Interviewer: What is the target?

Designer: A putative lyase from Methanobrevibacter woesei, possibly just one domain of it.

Interviewer: And the site?

Designer: A set of strands with many hydrophobic side chains, bordered by loops carrying acidic ones. The binder, a nanobody, reaches it mainly through CDR3. All structures and binding outcomes here are predictions from modeled complexes, with nothing measured.

Interviewer: Both chains are numbered sequentially, without antibody numbering. The target is: METIIYSTLQFNIMNIRYTTIIVNDMEESVNFYKEVFGFEVEKELNMPDKQIKFLTGENGSGVELIKEEDTEIGLNAIAVSVDDVEKAIEEIKSKIPTVEVQIVDVPNGKLGFVSDPNGVTIAISQK

The starting nanobody is: QVQLVESGGGVVQPGRSLRLSCAASGSLSSFKLIGWYRQAPGKQRELVASIRNDDNKLNYADSVKGRFTISRDNSKNTMYLQMNSLKPEDTAVYYCYAKLDPKFGKIPPWYNSYWGQGTQVTVSS

Structure prediction before any mutation:
Amino acid sequence: METIIYSTLQFNIMNIRYTTIIVNDMEESVNFYKEVFGFEVEKELNMPDKQIKFLTGENGSGVELIKEEDTEIGLNAIAVSVDDVEKAIEEIKSKIPTVEVQIVDVPNGKLGFVSDPNGVTIAISQK
Amino acid sequence: QVQLVESGGGVVQPGRSLRLSCAASGSLSSFKLIGWYRQAPGKQRELVASIRNDDNKLNYADSVKGRFTISRDNSKNTMYLQMNSLKPEDTAVYYCYAKLDPKFGKIPPWYNSYWGQGTQVTVSS
């Protein structure tokens, strides 16, 4: 009993951090989430070819809004945050050995990408 | 991984023409979008012209429509920007640009683009 509870508390805790949405108009979309759901802009990235804004509520979860030309408007991905990306990928592969996981190196570590059974993109990132 | 190299920049008088070239280390047809951006001193980098590979749709900034023409030669793996009737306002560093096609792997949106190092175009009397 107690050993099982302690082992459960040591599990890699995973949370949905953001839902990624490609938007047509950044200002209109930001205003929608702020006015309707009370989200606030947490951070933003402005690159020459795209704008990215992260909007979150008080629990720290929310949406990643991306304005990028010639990209399909709408739901794009679900971002799951984990304590350790490489360990999370190993656990996923042990549970579903046939799954394909793409790993991408980024300045601050690694990102994992998997598709769920419906073709939904799941991004796995460091907390 | 993918390298983009611009050439053809220089100093020209108003009303003259220049042709920029961008050589790619990978096949240009394997990108989702290819094109040119420019950055004038003290300004943000802006789109000048692009080709969407799915349907060859061309897009131009309003400030260059009718003066600039984007094209590509897949056999040479090179894209071009023909710049006619140049104005002092066209003075900028011009960057070759390519956006990855998702069918060649998942890439984070903030890393799905490749840029050349830029070539200076200066239009002055």

What does Lys106→Tyr/Ile107→Val do in its CDR3?

Designer: Lys106 lies against the target's Phe113 and Thr121, hydrogen-bonding to Thr121 and, through its backbone, Gln102. Ile107 grazes target Val104 and Phe113. Predicted binding is stronger, making this the current lead. Tyr106 adds contact with target Ala77 and a hydrogen bond to Asn76, while Val107 brushes Gln102. A ring may suit this largely nonpolar patch, though the substitutions aren't separated.

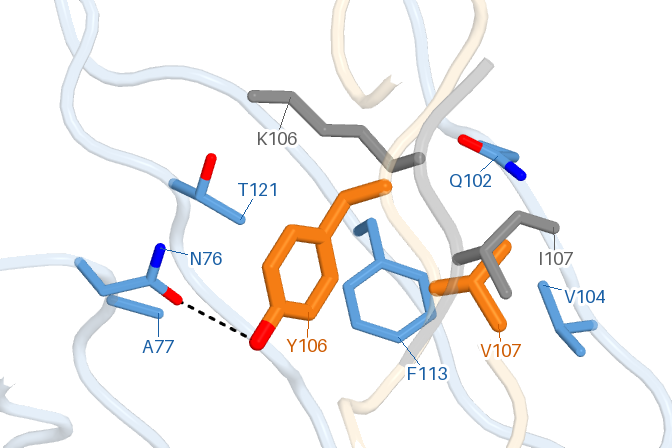
Lys106→Tyr/Ile107→Val near target Asn76, Gln102 and Phe113, with old side chains gray, new ones orange and target residues blue. In every panel, a dashed line is a polar contact in that particular model; the text goes by what most predictions agree on, which may be fewer bonds.

Interviewer: And Leu33→Trp/Pro108→Gln?

Designer: Leu33, in CDR1, hardly reaches target Asp70; Pro108 rests on target Leu111 and Phe113. The pair ranks worse and is dropped. No reliable binding arrangement emerges, so contacts can't explain why.

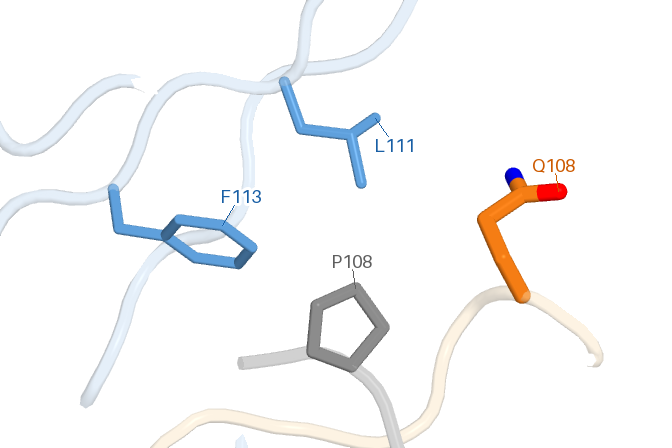
Pro108→Gln overlaid on the earlier pose, beside target Leu111 and Phe113.

Interviewer: What about Trp110→Arg?

Designer: Trp110 sits against the target's Met47 and Ile52. With arginine, predicted affinity is higher, and it becomes the current lead. Arg110 lies along target Leu45 and Ile52, close to the similarly charged Lys43. Those contacts don't readily explain the gain.

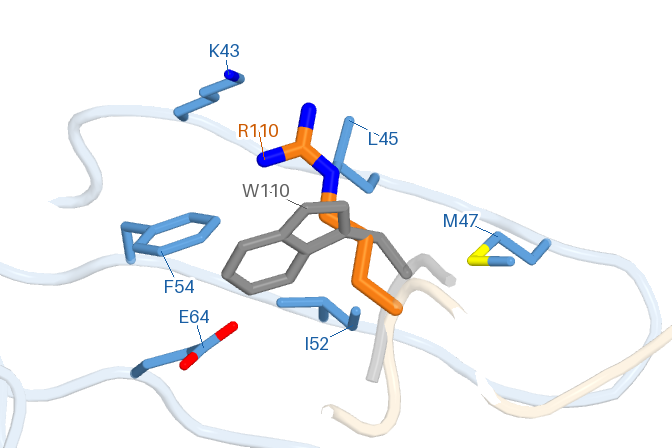
Trp110→Arg among target Lys43, Leu45, Met47, Ile52, Phe54 and Glu64.

Interviewer: How does Tyr111→Arg/Asn112→Lys fare?

Designer: Tyr111 touches target Val106, and Asn112 hydrogen-bonds to target Lys50 and Glu68. This ranks far lower, so both originals stay. The complex is too uncertain to read, but extra positive charge near Lys50 could be unfavorable.

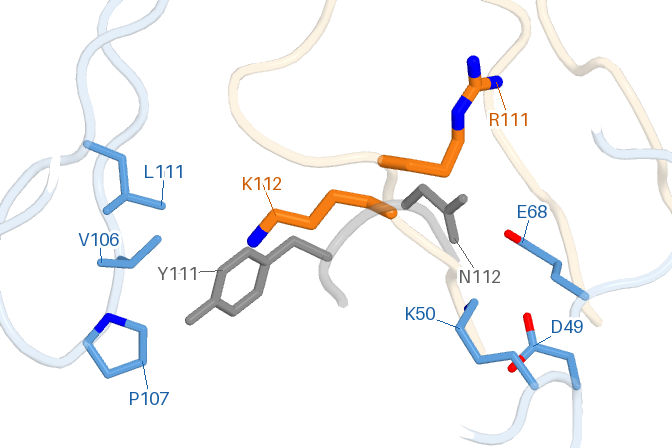
Tyr111→Arg/Asn112→Lys overlaid on the earlier pose, near target Lys50, Glu68 and Val106.

Interviewer: What comes of Gly105→Thr/Tyr106→Phe?

Designer: Gly105 skims target Gln102, while Tyr106 contacts target Asn76, Gln102, Phe113 and Thr121. The design ranks higher and takes over as the current lead. Thr105 hydrogen-bonds to Gln102. Phe106 gives up the Asn76 bond but spreads across target Glu100, Gln102, Phe113, Val114 and Ser115, and the nanobody's Val107 settles onto target Val104 and Phe113. The whole stretch seems to fit more closely.

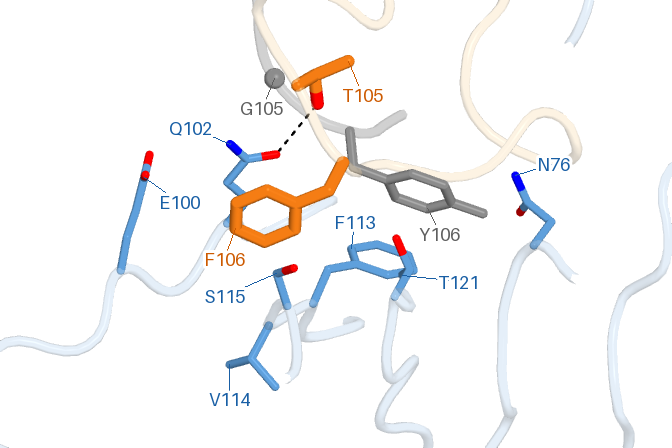
Gly105→Thr/Tyr106→Phe with target Glu100, Gln102, Phe113, Val114 and Ser115.

Interviewer: What happens with Tyr111→Val?

Designer: Tyr111 now covers the target's Leu111 and Phe113. Predicted binding is much weaker, so tyrosine stays. Valine reaches target Val104 and Phe113 but loses Leu111. Being hydrophobic apparently isn't enough; the ring's breadth probably matters.

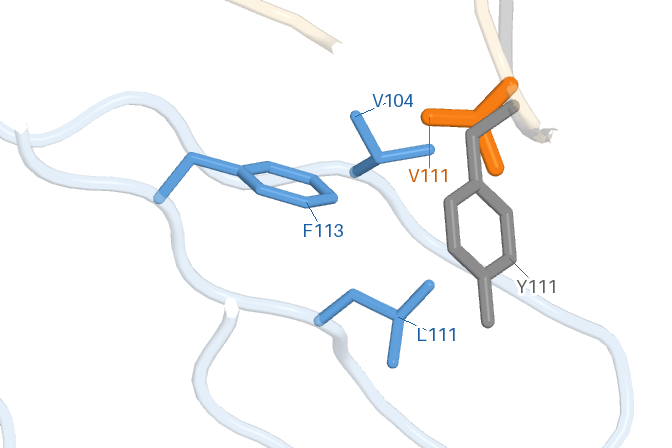
Tyr111→Val beside target Val104, Leu111 and Phe113.

Interviewer: And Val107→Tyr/Arg110→Tyr?

Designer: Val107 contacts target Val104 and Phe113. In the current lead, Arg110 lies on target Ile52 and Phe54 and forms a salt bridge with Glu64. The variant ranks far worse and is set aside. The nanobody shifts, Tyr107 makes only glancing contacts, and Tyr110 moves to target Leu45 and Met47. Added bulk and the lost salt bridge are both plausible causes.

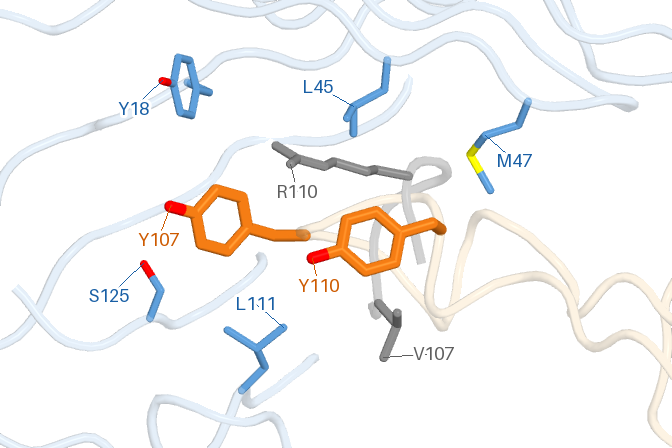
Val107→Tyr/Arg110→Tyr with the old binder overlaid on the new pose, near target Tyr18, Leu45, Met47 and Leu111.

Interviewer: How about Thr105→Arg/Tyr111→Ser?

Designer: Thr105 hydrogen-bonds to target Gln102, and Tyr111 lies over target Leu111 and Phe113. Predicted affinity is far lower; neither is kept. The pose changes, with Arg105 pairing with target Glu64 and Ser111 finding no stable partner. A new salt bridge seemingly can't make up for the displaced contacts.

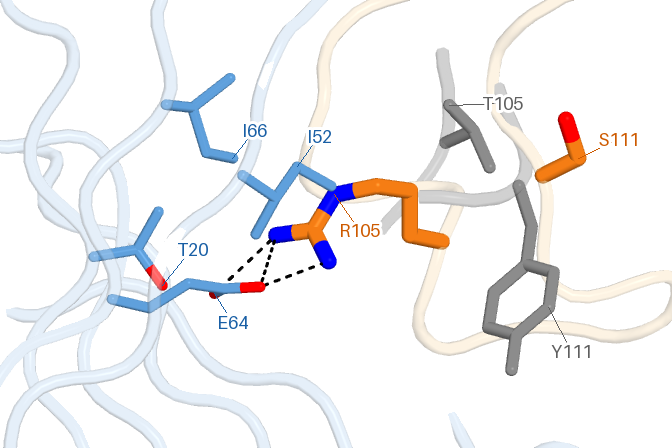
Thr105→Arg/Tyr111→Ser with the old binder overlaid on the new pose, near target Ile52, Glu64 and Ile66.

Interviewer: What does Tyr97→Ala/Tyr111→Arg give?

Designer: Tyr97 presses against target Asp49 and hydrogen-bonds to it, while Tyr111 meets target Leu111 and Phe113. This step ranks much lower and is discarded. There is no dependable pose to inspect, and losing either ring could be responsible.

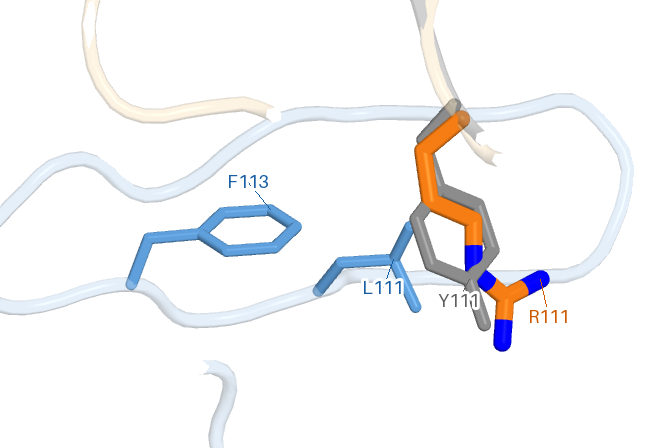
Tyr111→Arg with target Leu111 and Phe113.

Interviewer: And Tyr97→Asn alone?

Designer: That replaces the same partner of target Asp49. Predicted binding is far weaker, and Tyr97 remains. The complex is again uncertain. Asparagine can donate a hydrogen bond, but probably lacks tyrosine's reach and surface.

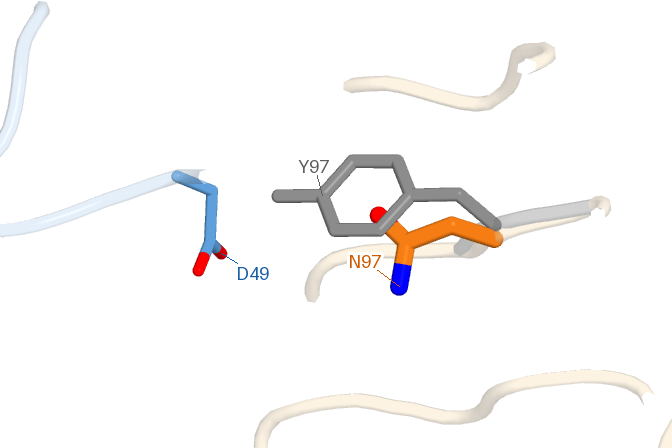
Tyr97→Asn overlaid on the earlier pose, beside target Asp49.

Interviewer: Where does Phe106→Ser/Pro108→Phe land?

Designer: Phe106 spans the target patch from Glu100 to Ser115, and Pro108 touches target Phe113. It ranks far worse, leaving the current lead unchanged. The nanobody repositions, and Ser106 only brushes the surface. Phe108 reaches target Phe113 and Ala123, but the nanobody's Val107 loses its hold. A ring at 108 seems no substitute for one at 106.

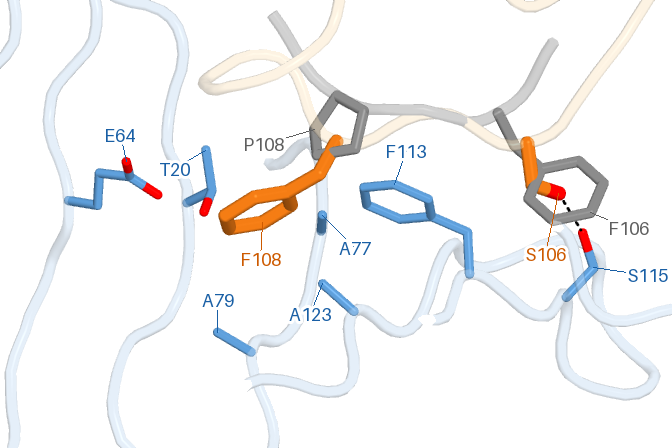
Phe106→Ser/Pro108→Phe near target Ala77, Phe113, Ser115 and Ala123.

Interviewer: What about Phe106→Tyr/Pro109→Ala?

Designer: Phe106 holds that same patch. Pro109 touches target Ile22, Ile66 and Glu68, with a backbone hydrogen bond to Lys50. Predicted affinity is higher, and this is now the current lead. Tyr106 preserves phenylalanine's contacts, while Ala109 keeps Ile66 and Lys50 and adds a backbone bond to target Asn76. Unlike proline, alanine has a backbone NH to donate, which may contribute.

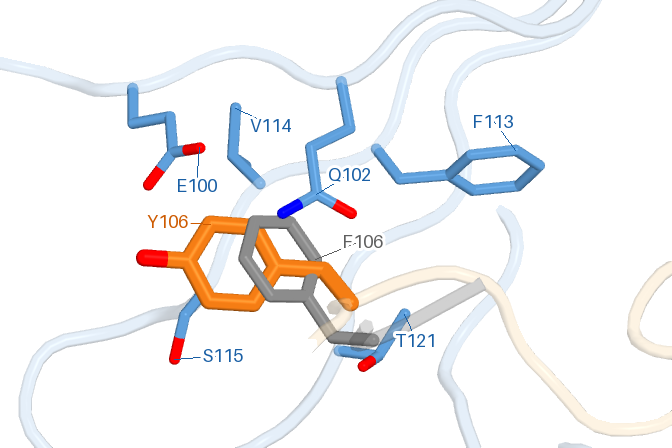
Phe106→Tyr among target Glu100, Gln102, Phe113, Val114, Ser115 and Thr121.

Interviewer: And Leu33→Ile/Lys99→Arg?

Designer: Leu33 has no consistent partner. Lys99 forms a salt bridge with target Glu68 and hydrogen-bonds to Thr71 and the Glu69 backbone. The pair ranks better and becomes the current lead. Arg99 retains those bonds and also lies against Glu68, while Ile33 just grazes target Asp70. Arginine's broad charged group may suit this acidic loop, though it isn't tested alone.

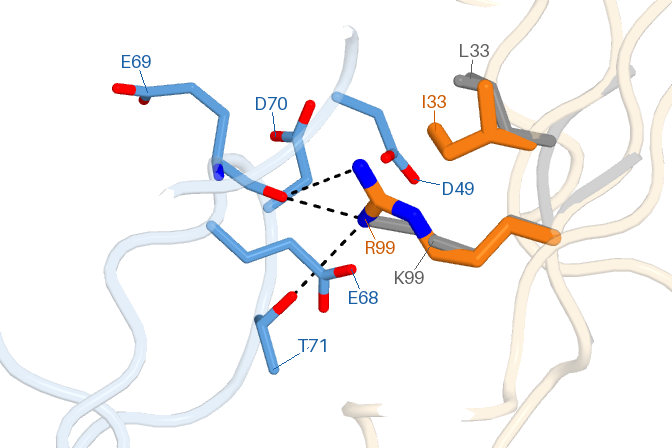
Leu33→Ile/Lys99→Arg by target Glu68, Glu69, Asp70 and Thr71.

Interviewer: What does Ser113→Thr do?

Designer: The nanobody's Ser113 hydrogen-bonds to target Asp49 and Lys50. Threonine ranks lower, so serine stays. Both bonds survive and contact with Asp49 increases, so the contacts offer no clear explanation.

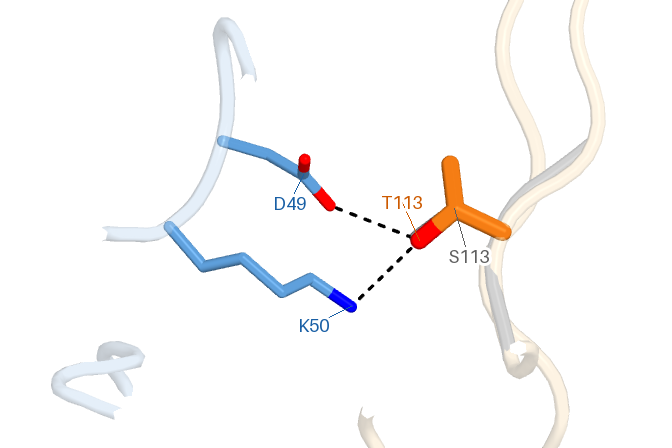
Ser113→Thr beside target Asp49 and Lys50.

Interviewer: How does Arg99→Lys/Arg110→Met turn out?

Designer: Arg99 grips the target's Glu68 loop. Arg110 lies on target Ile52 and Phe54, pairs with Glu64 and now hydrogen-bonds to Tyr18. Predicted binding is much weaker, and both arginines are retained. Lys99 keeps the same contacts, but Met110 touches only target Leu45. That suggests the loss of Arg110's polar bonds, without isolating it.

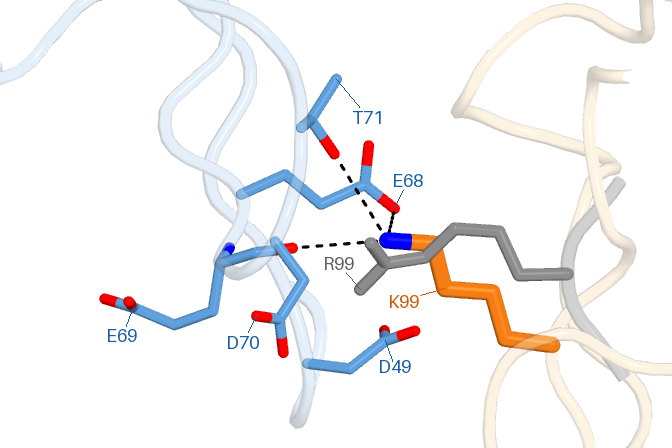
Arg99→Lys by target Glu68, Glu69, Asp70 and Thr71.

Interviewer: And Lys32→His/Tyr111→Asn?

Designer: Lys32, in CDR1, scarcely touches target Asp70; Tyr111 still covers target Leu111 and Phe113. This ranks far lower and isn't carried forward. His32 gains a hydrogen bond to the Asp70 backbone, but Asn111 barely meets its hydrophobic neighbors, consistent with that spot preferring a ring.

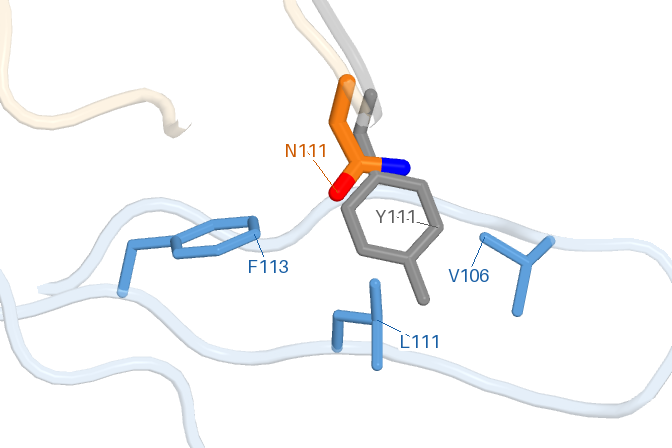
Tyr111→Asn near target Val106, Leu111 and Phe113.

Interviewer: What about Thr105→Glu/Pro108→Val?

Designer: Thr105 bonds to target Gln102, and Pro108 nestles against target Ala77, Phe113 and Thr121. Predicted affinity is much lower, so the current lead stands. Glu105 loses the hydrogen bond, Val108 loses Thr121, and the nanobody's Val107 and Tyr111 slip off target Phe113. Proline's rigidity may help organize the loop, though either substitution could be the cause.

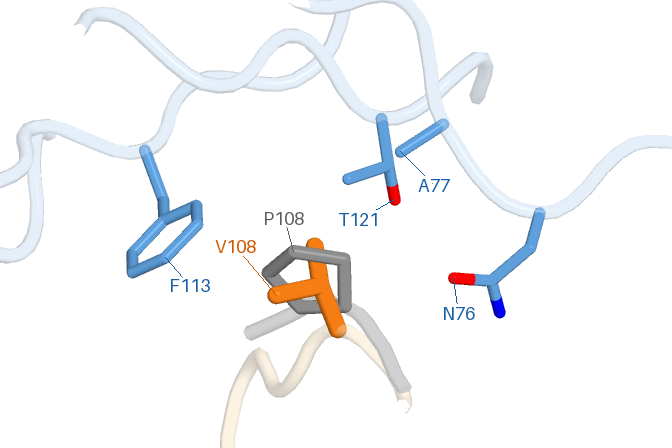
Pro108→Val near target Asn76, Ala77, Phe113 and Thr121.

Interviewer: Which design is best overall?

Designer: The one from the Leu33→Ile/Lys99→Arg step. It ranks far better than the start and has a confidently predicted interface. Altogether it carries Leu33→Ile/Lys99→Arg/Gly105→Thr/Lys106→Tyr/Ile107→Val/Pro109→Ala/Trp110→Arg.

Its sequence is: QVQLVESGGGVVQPGRSLRLSCAASGSLSSFKIIGWYRQAPGKQRELVASIRNDDNKLNYADSVKGRFTISRDNSKNTMYLQMNSLKPEDTAVYYCYARLDPKFTYVPARYNSYWGQGTQVTVSS

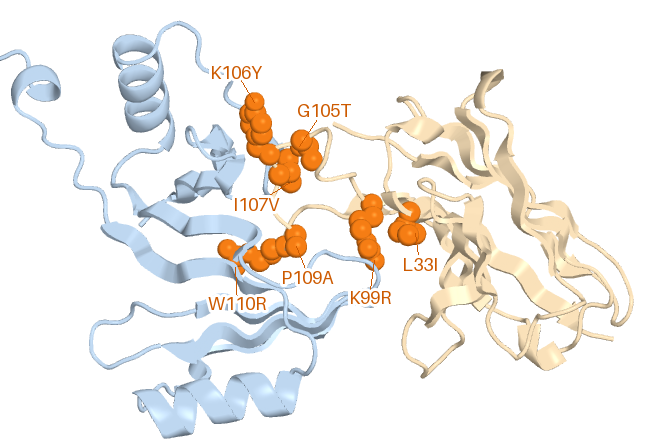
The final complex, with the target pale blue, the binder pale orange and side chains that differ from the start as orange spheres.

Interviewer: So what does this target want from a binder?

Designer: The predictions favor surrounding the target's Phe113 with aromatic rings at nanobody positions 106 and 111, and compact Val107 and Pro108 between them. Nearby, they favor Thr105 bonding to target Gln102, and alanine at 109, whose backbone bonds to target Lys50 and Asn76.

They also favor positive charge where it meets an acid: Arg110 at target Glu64, Arg99 at Glu68, and the unchanged CDR2 residue Arg52 at Asp70. Around the target's Pro48, Asp49 and Lys50, the best design keeps Tyr97, Asn112 and Ser113, supported by framework residues Tyr37, Arg45 and Trp115.

The clearest things to avoid are shrinking Tyr97 or Tyr111 and adding even a methyl group to Ser113. Designs that replace Pro108 or make Arg110 neutral also rank worse, though that evidence comes only from paired substitutions.